Designing a minibinder against a Desulfovibrionaceae exonuclease

The target is an exonuclease from Desulfovibrionaceae: MPPTENIFIPALPETAVALDFETSDTYPDSACALGMARIEGGRITDTLYTLIRPPRPRVCFTEIHGLTWSMLRDSPCFADLWPDFSAFMSGADYLVAHNASFDRRVLRGCCRAADIATPDIPFLCTVSGSRRGFRLRRNRLNDVCAHLGIALDHHKADSDALACAKIYLHLRRMGLAPDQMRLK

The starting binder is: SKILEDIMNSGDEDAKELFKDIMKDLAEEFKKKYGGDVSDIIKKIEDLDDDSEDFFDLLDAFFKLIHENEGPDNEEYKELLDAYYYLRK

Backbone model:
Amino acid sequence: MPPTENIFIPALPETAVALDFETSDTYPDSACALGMARIEGGRITDTLYTLIRPPRPRVCFTEIHGLTWSMLRDSPCFADLWPDFSAFMSGADYLVAHNASFDRRVLRGCCRAADIATPDIPFLCTVSGSRRGFRLRRNRLNDVCAHLGIALDHHKADSDALACAKIYLHLRRMGLAPDQMRLK
Amino acid sequence: SKILEDIMNSGDEDAKELFKDIMKDLAEEFKKKYGGDVSDIIKKIEDLDDDSEDFFDLLDAFFKLIHENEGPDNEEYKELLDAYYYLRK
């Protein structure tokens, strides 16, 4: 079934920000890209994408996400970008991610490394949502997107965050409540 | 890439079990090569819910141990890293 974004969509009451991190290594503070998509009134209203200079020059996952140290070394670090991230998240009732335990760990790790208090905004998980809302054998981002007909350039943080936002909206329109996706 | 391809094509539960089996095999290889008792880490691997932050904490500790003893260029280690990256999403 192809995805549709109806222009006429009943307003949802919550504000949410879908997000996706790419990381340079396995440590939680190694964010090297962040994509975000802001959802207000049941609509995607804004997006943000940036590279982030990770704390160490070793980049383990270039063949997957395409990012190299030469691309990252001159980018701002997480601490430098935090005012922009904090502003983008401002007023959100939820942060949303596909397999949200991973992204919450990265957010907490980066905030801790920067001596920043992690925002007190709960996470919702679209893996949990897709398991409840769809009968799929696989619920990874690309599998759910293929099921819903959502275009995806996987392992690109902007594309992945936007895809997560679209999955979230689909689940909400099917009647799945945010608390049914809440990461504990 | 064979490990990565198998994980990517498996259902959610099968991919979790395959990854756990690979981690247990590596833990046994570490015991053979460096000595020590790996039974506690193997039990933790078997009991993990891979949707939890505890799963990622265990992976971080395990990859740190591999890195400290084998170095970052070990090819078997690299295949496991790639599988981990795909499993997170």

Nothing here is measured; every structure and outcome is a prediction.

Can you tell me whether D12Q with K64W damages the interface? Yes, binding likely suffers, so the starting design remains the current lead. Binder D12 forms salt bridges with target R131 and R140, while binder K64 only grazes target Y27. The variant cannot be placed reliably. Losing an acid among arginines is a plausible cause, though the tryptophan may contribute.

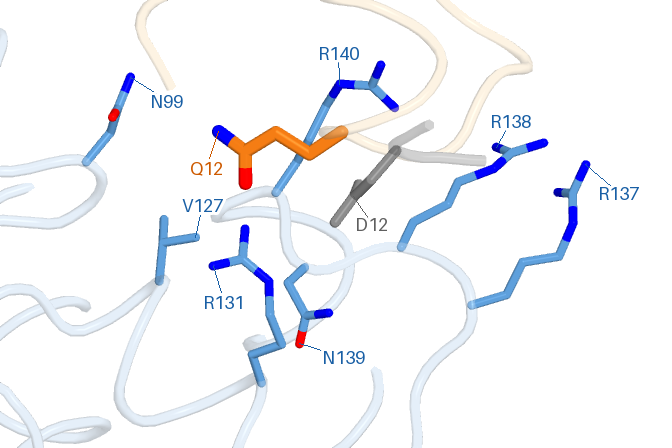
D12Q near target R131 and R137 to R140, with the old side chain gray, the new orange and target residues blue. These views use one predicted model apiece and draw its polar contacts as dashes; the description keeps to bonds found in a majority of the models.

Are L81A, Y85S and Y86S together expected to enhance or reduce affinity? They are expected to reduce it greatly. The original side chains cover target F61, I64, H65 and H155, and binder Y85 hydrogen-bonds to target E22 and the T23 backbone. No dependable pose emerges, but such small replacements presumably leave this patch uncovered.

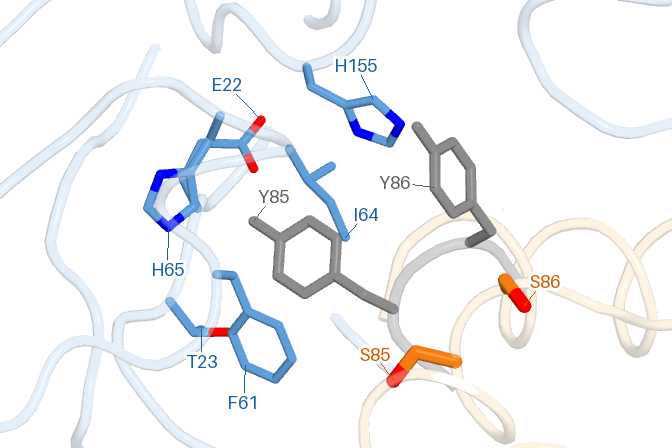
Y85S and Y86S, overlaid on the earlier pose, near target E22, F61, I64 and H155.

In your assessment, does N9R with K64E damage binding? It doesn't; predicted binding is stable, and the current lead stays. Binder position 9 keeps its backbone hydrogen bond to target R138 but loses that to R137, while position 64 still only brushes target Y27.

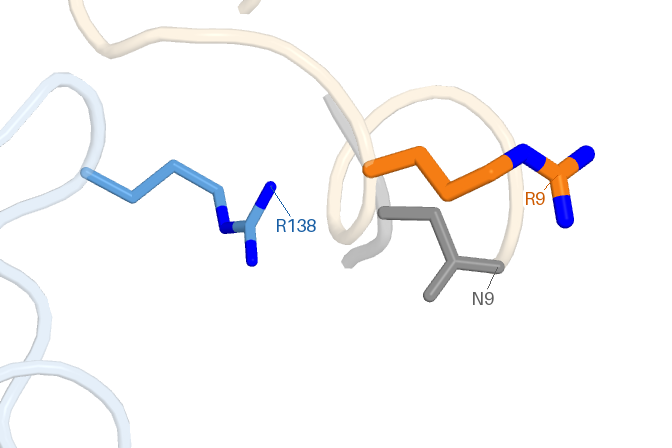
N9R beside target R138.

Would you say G11S with D82K harms the interface? No, it likely benefits binding, and both replacements enter the current lead. Binder D82 sits close to another acid, target E63, and lysine turns that repulsion into a salt bridge. In a binder loop, S11 settles against target R137. Either change could be responsible.

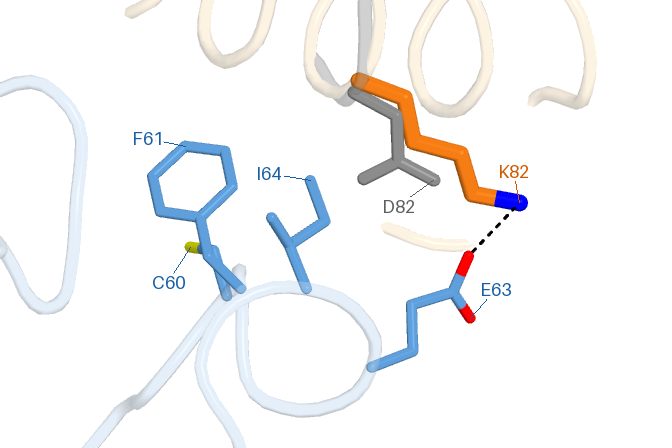
D82K near target E63 and I64.

Should we expect A15D with R88Q to raise or lower affinity? The prediction is lower. Binder D15 gains a salt bridge to target R140, but the binder's M8 and S10 lose their backbone bonds to it. Glutamine at 88 gives up both a positive charge and contact with target T23. These losses may outweigh the new bridge.

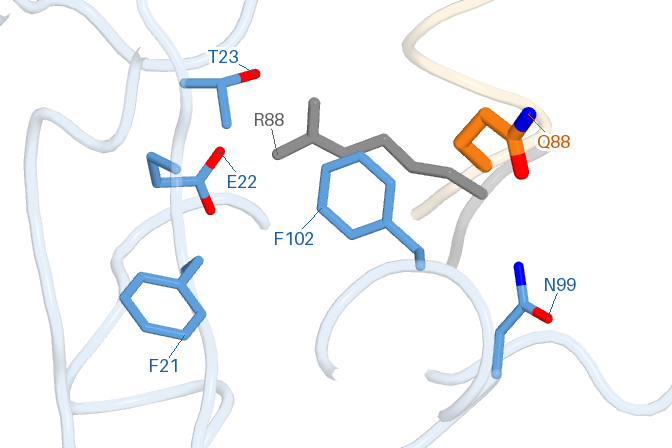
R88Q near target T23, N99 and F102.

How do you judge I7T: does it damage binding? It does; modelled binding suffers. Threonine, in the binder's first helix, gains a backbone bond to target R140, while neighbouring M8 switches from target R140 to R138 and binder N9 loses its bond there. This reshuffling does not clearly explain the decline.

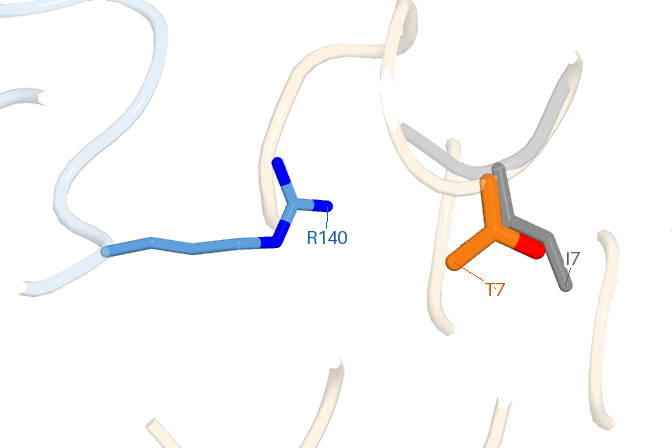
I7T beside target R140.

Can you tell whether F56L, L81K and Y85F together hurt the interface? Yes, binding likely suffers badly. In the current lead, F56 lies against target S101, F102 and R105, and L81 against target F61. The variant has no trustworthy pose, so we can only infer the cost of removing a ring, putting a charge beside a hydrophobic residue and deleting tyrosine's hydrogen-bonding hydroxyl.

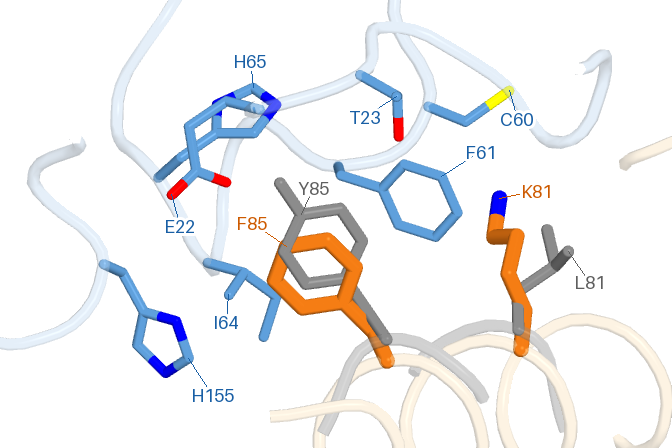
Y85F and L81K near target E22, T23 and F61.

Is P72E with Y85H expected to be affinity-enhancing or affinity-reducing? It is expected to be reducing. The binder's new loop glutamate pairs with target R58. Histidine at 85, however, keeps only target F61 and I64, losing E22, T23, H65 and H155, probably because it lacks tyrosine's reach.

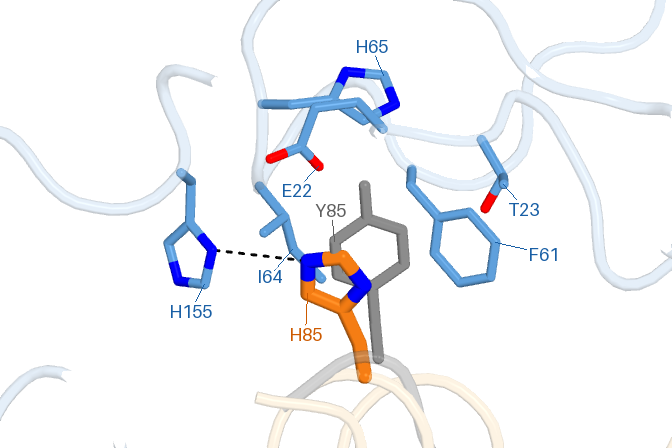
Y85H near target E22, F61, I64 and H155.

What is your verdict on D60T: is it damaging? It isn't; computed binding improves, and this becomes the current lead. In the binder's fourth helix, aspartate makes a salt bridge with target R105. Threonine still hydrogen-bonds to that arginine, but also bonds to the target's T26 backbone and rests against Y27. Its mix of hydroxyl and methyl seems to suit this partly polar, partly aromatic site.

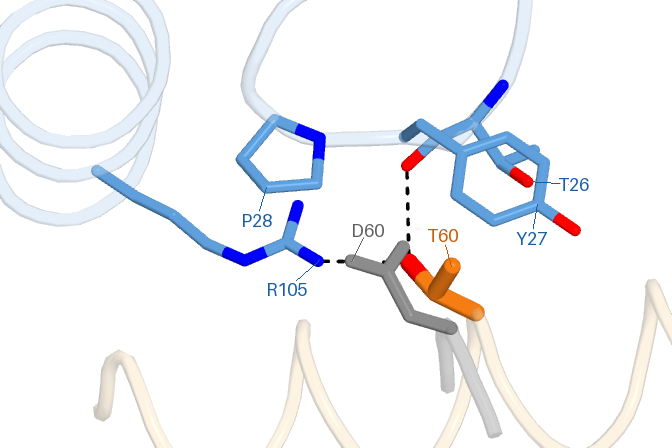
D60T among target T26, Y27 and R105.

Could you say whether N9E with D54E damages the interface? No, it likely helps binding, and both are carried forward. Binder E9 adds a backbone bond to target R137 alongside that to R138, while position 54 makes no lasting contact before or after. Extra negative charge may suit the target's arginine-rich loop, but this round isolates neither replacement.

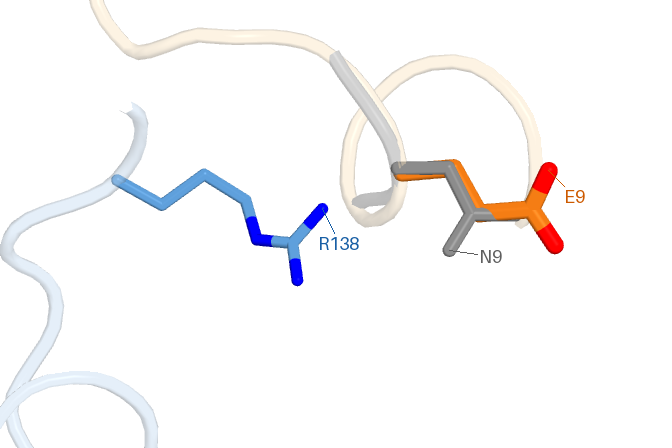
N9E beside target R138.

Would you expect I7F with R88K to strengthen or weaken affinity? Neither is predicted, so the current lead stands. Binder F7 gains a backbone bond to target R140. Lysine at 88 keeps target N99 and F102 but loses arginine's links to E22 and the F21 backbone. The effects may be small, or may cancel.

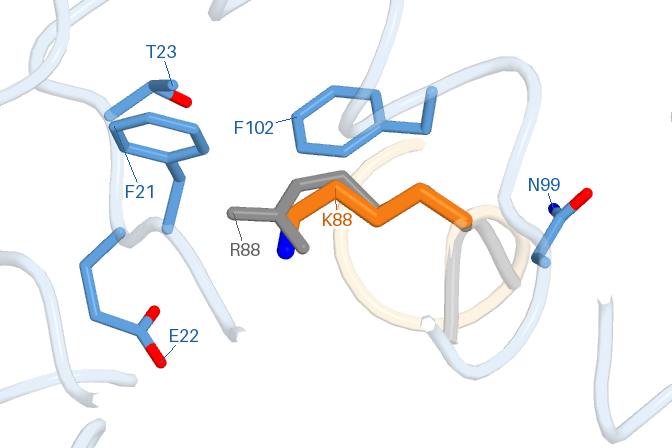
R88K near target F21, E22, N99 and F102.

As you weigh D57I with Y85E, does it impair binding? It does; predicted binding falls sharply. Isoleucine forfeits the binder's salt bridge from position 57 to target R105. Glutamate at 85 loses tyrosine's hydrogen bonds and brings a negative charge close to target E22. Both plausibly hurt.

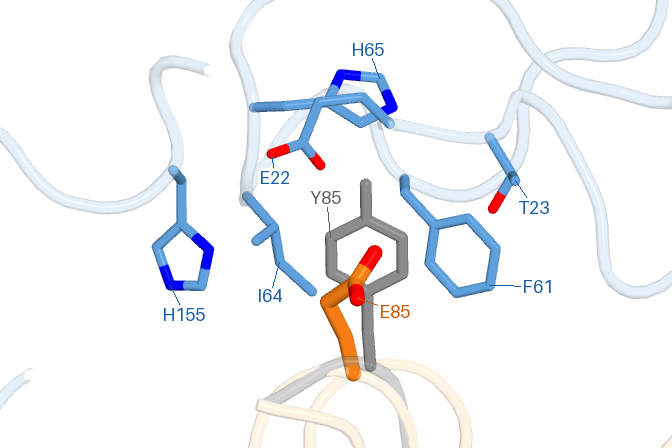
Y85E near target E22, T23, F61 and I64.

Can you tell me whether K16V, D25I and R88K together damage the interface? No, they likely benefit binding, and all three join the current lead. Binder positions 16 and 25, in the second helix, have no persistent target contact either way, and K88 again drops target F21 and E22. Elsewhere, binder I7 gains a backbone bond to target R140, and binder D12 nestles against target R131. The replaced residues' own contacts do not explain the gain.

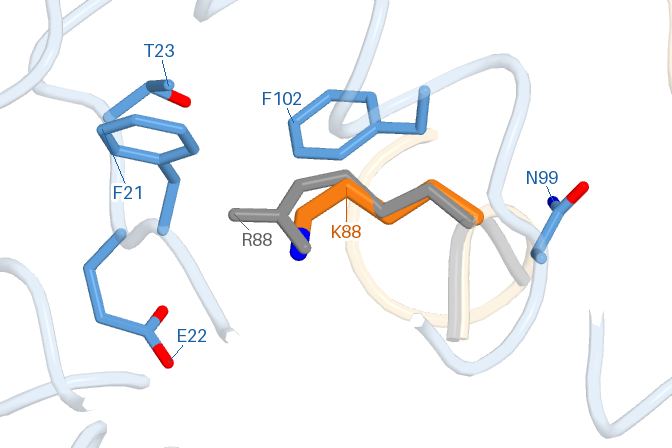
R88K beside target E22, N99 and F102.

Is Y86F with K88R expected to enhance or reduce affinity? It is expected to do neither, and neither replacement is kept. Phenylalanine retains target H155 but loses I64. Arginine bonds to target T23 and the F21 backbone while letting go of N99, consistent with either basic residue serving at binder position 88.

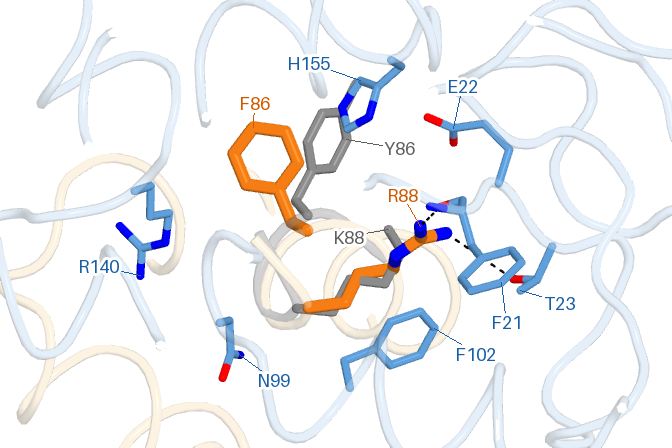
K88R and Y86F near target F21, T23, F102 and H155.

How would you assess E9L with S10P: does it damage binding? It does; modelled binding suffers greatly. Binder position 9 loses its bond to target R138, and the backbone at 7, 8 and 10 releases target R140, with P10 bonding to target R137 instead. Binder D12 also ends up near an acid, target D143. Proline's rigidity may reshape this stretch, though the lost glutamate could matter too.

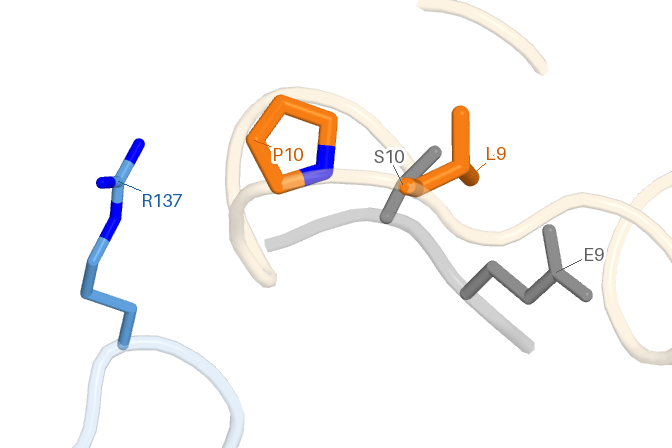
S10P and E9L near target R137, with the old binder overlaid on the new pose.

Would you say T60H with K64I harms the interface? No, binding likely holds, and the current lead is unchanged. Histidine adds a hydrogen bond to target T26 but loses the one to R105, while isoleucine leans against target Y27. The trade appears even.

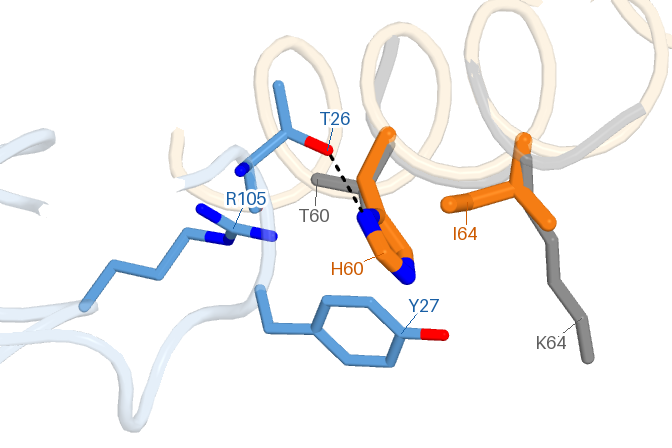
T60H and K64I near target T26, Y27 and R105.

The best design, predicted to be far better than the start, carries N9E, G11S, K16V, D25I, D54E, D60T, D82K and R88K: SKILEDIMESSDEDAVELFKDIMKILAEEFKKKYGGDVSDIIKKIEDLDDDSEEFFDLLTAFFKLIHENEGPDNEEYKELLKAYYYLKK

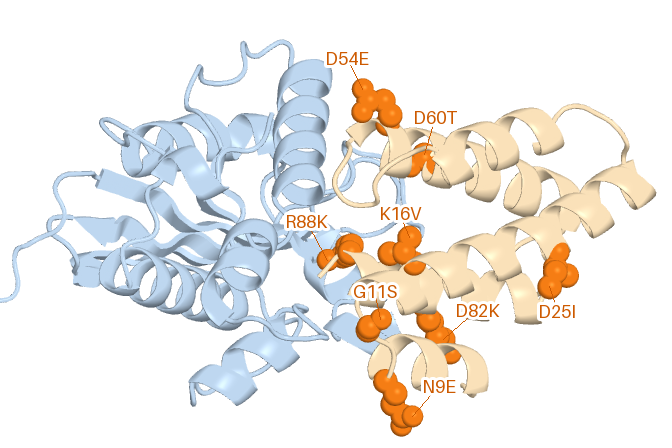
The final complex, with the target pale blue, the binder pale orange and side chains that differ from the start as orange spheres.

So what does this target want? The predictions favor matching its local charges: binder D12 by target R131, binder E53 and D57 by target R104, R105 and R108, and binder K82 opposite target E63. Lysine or arginine serves at binder position 88. Binder K89 pairs with target D20 and D103, though, like E53, it is never varied.

They also favor bulky binder side chains on the hydrophobic patches: F56 against target F102, and L81, Y84, Y85 and an aromatic at 86 across target F61, I64 and H155. At binder position 60, threonine suits target T26 and Y27 better than aspartate does. The binder's backbone from 7 to 12 should stay able to bond with the target's R137 to R140 loop.

The predictions argue against threonine at binder position 7 and, on the evidence of combined replacements only, against proline at 10, neutralizing D12 or R88, and giving up the tyrosine at 85.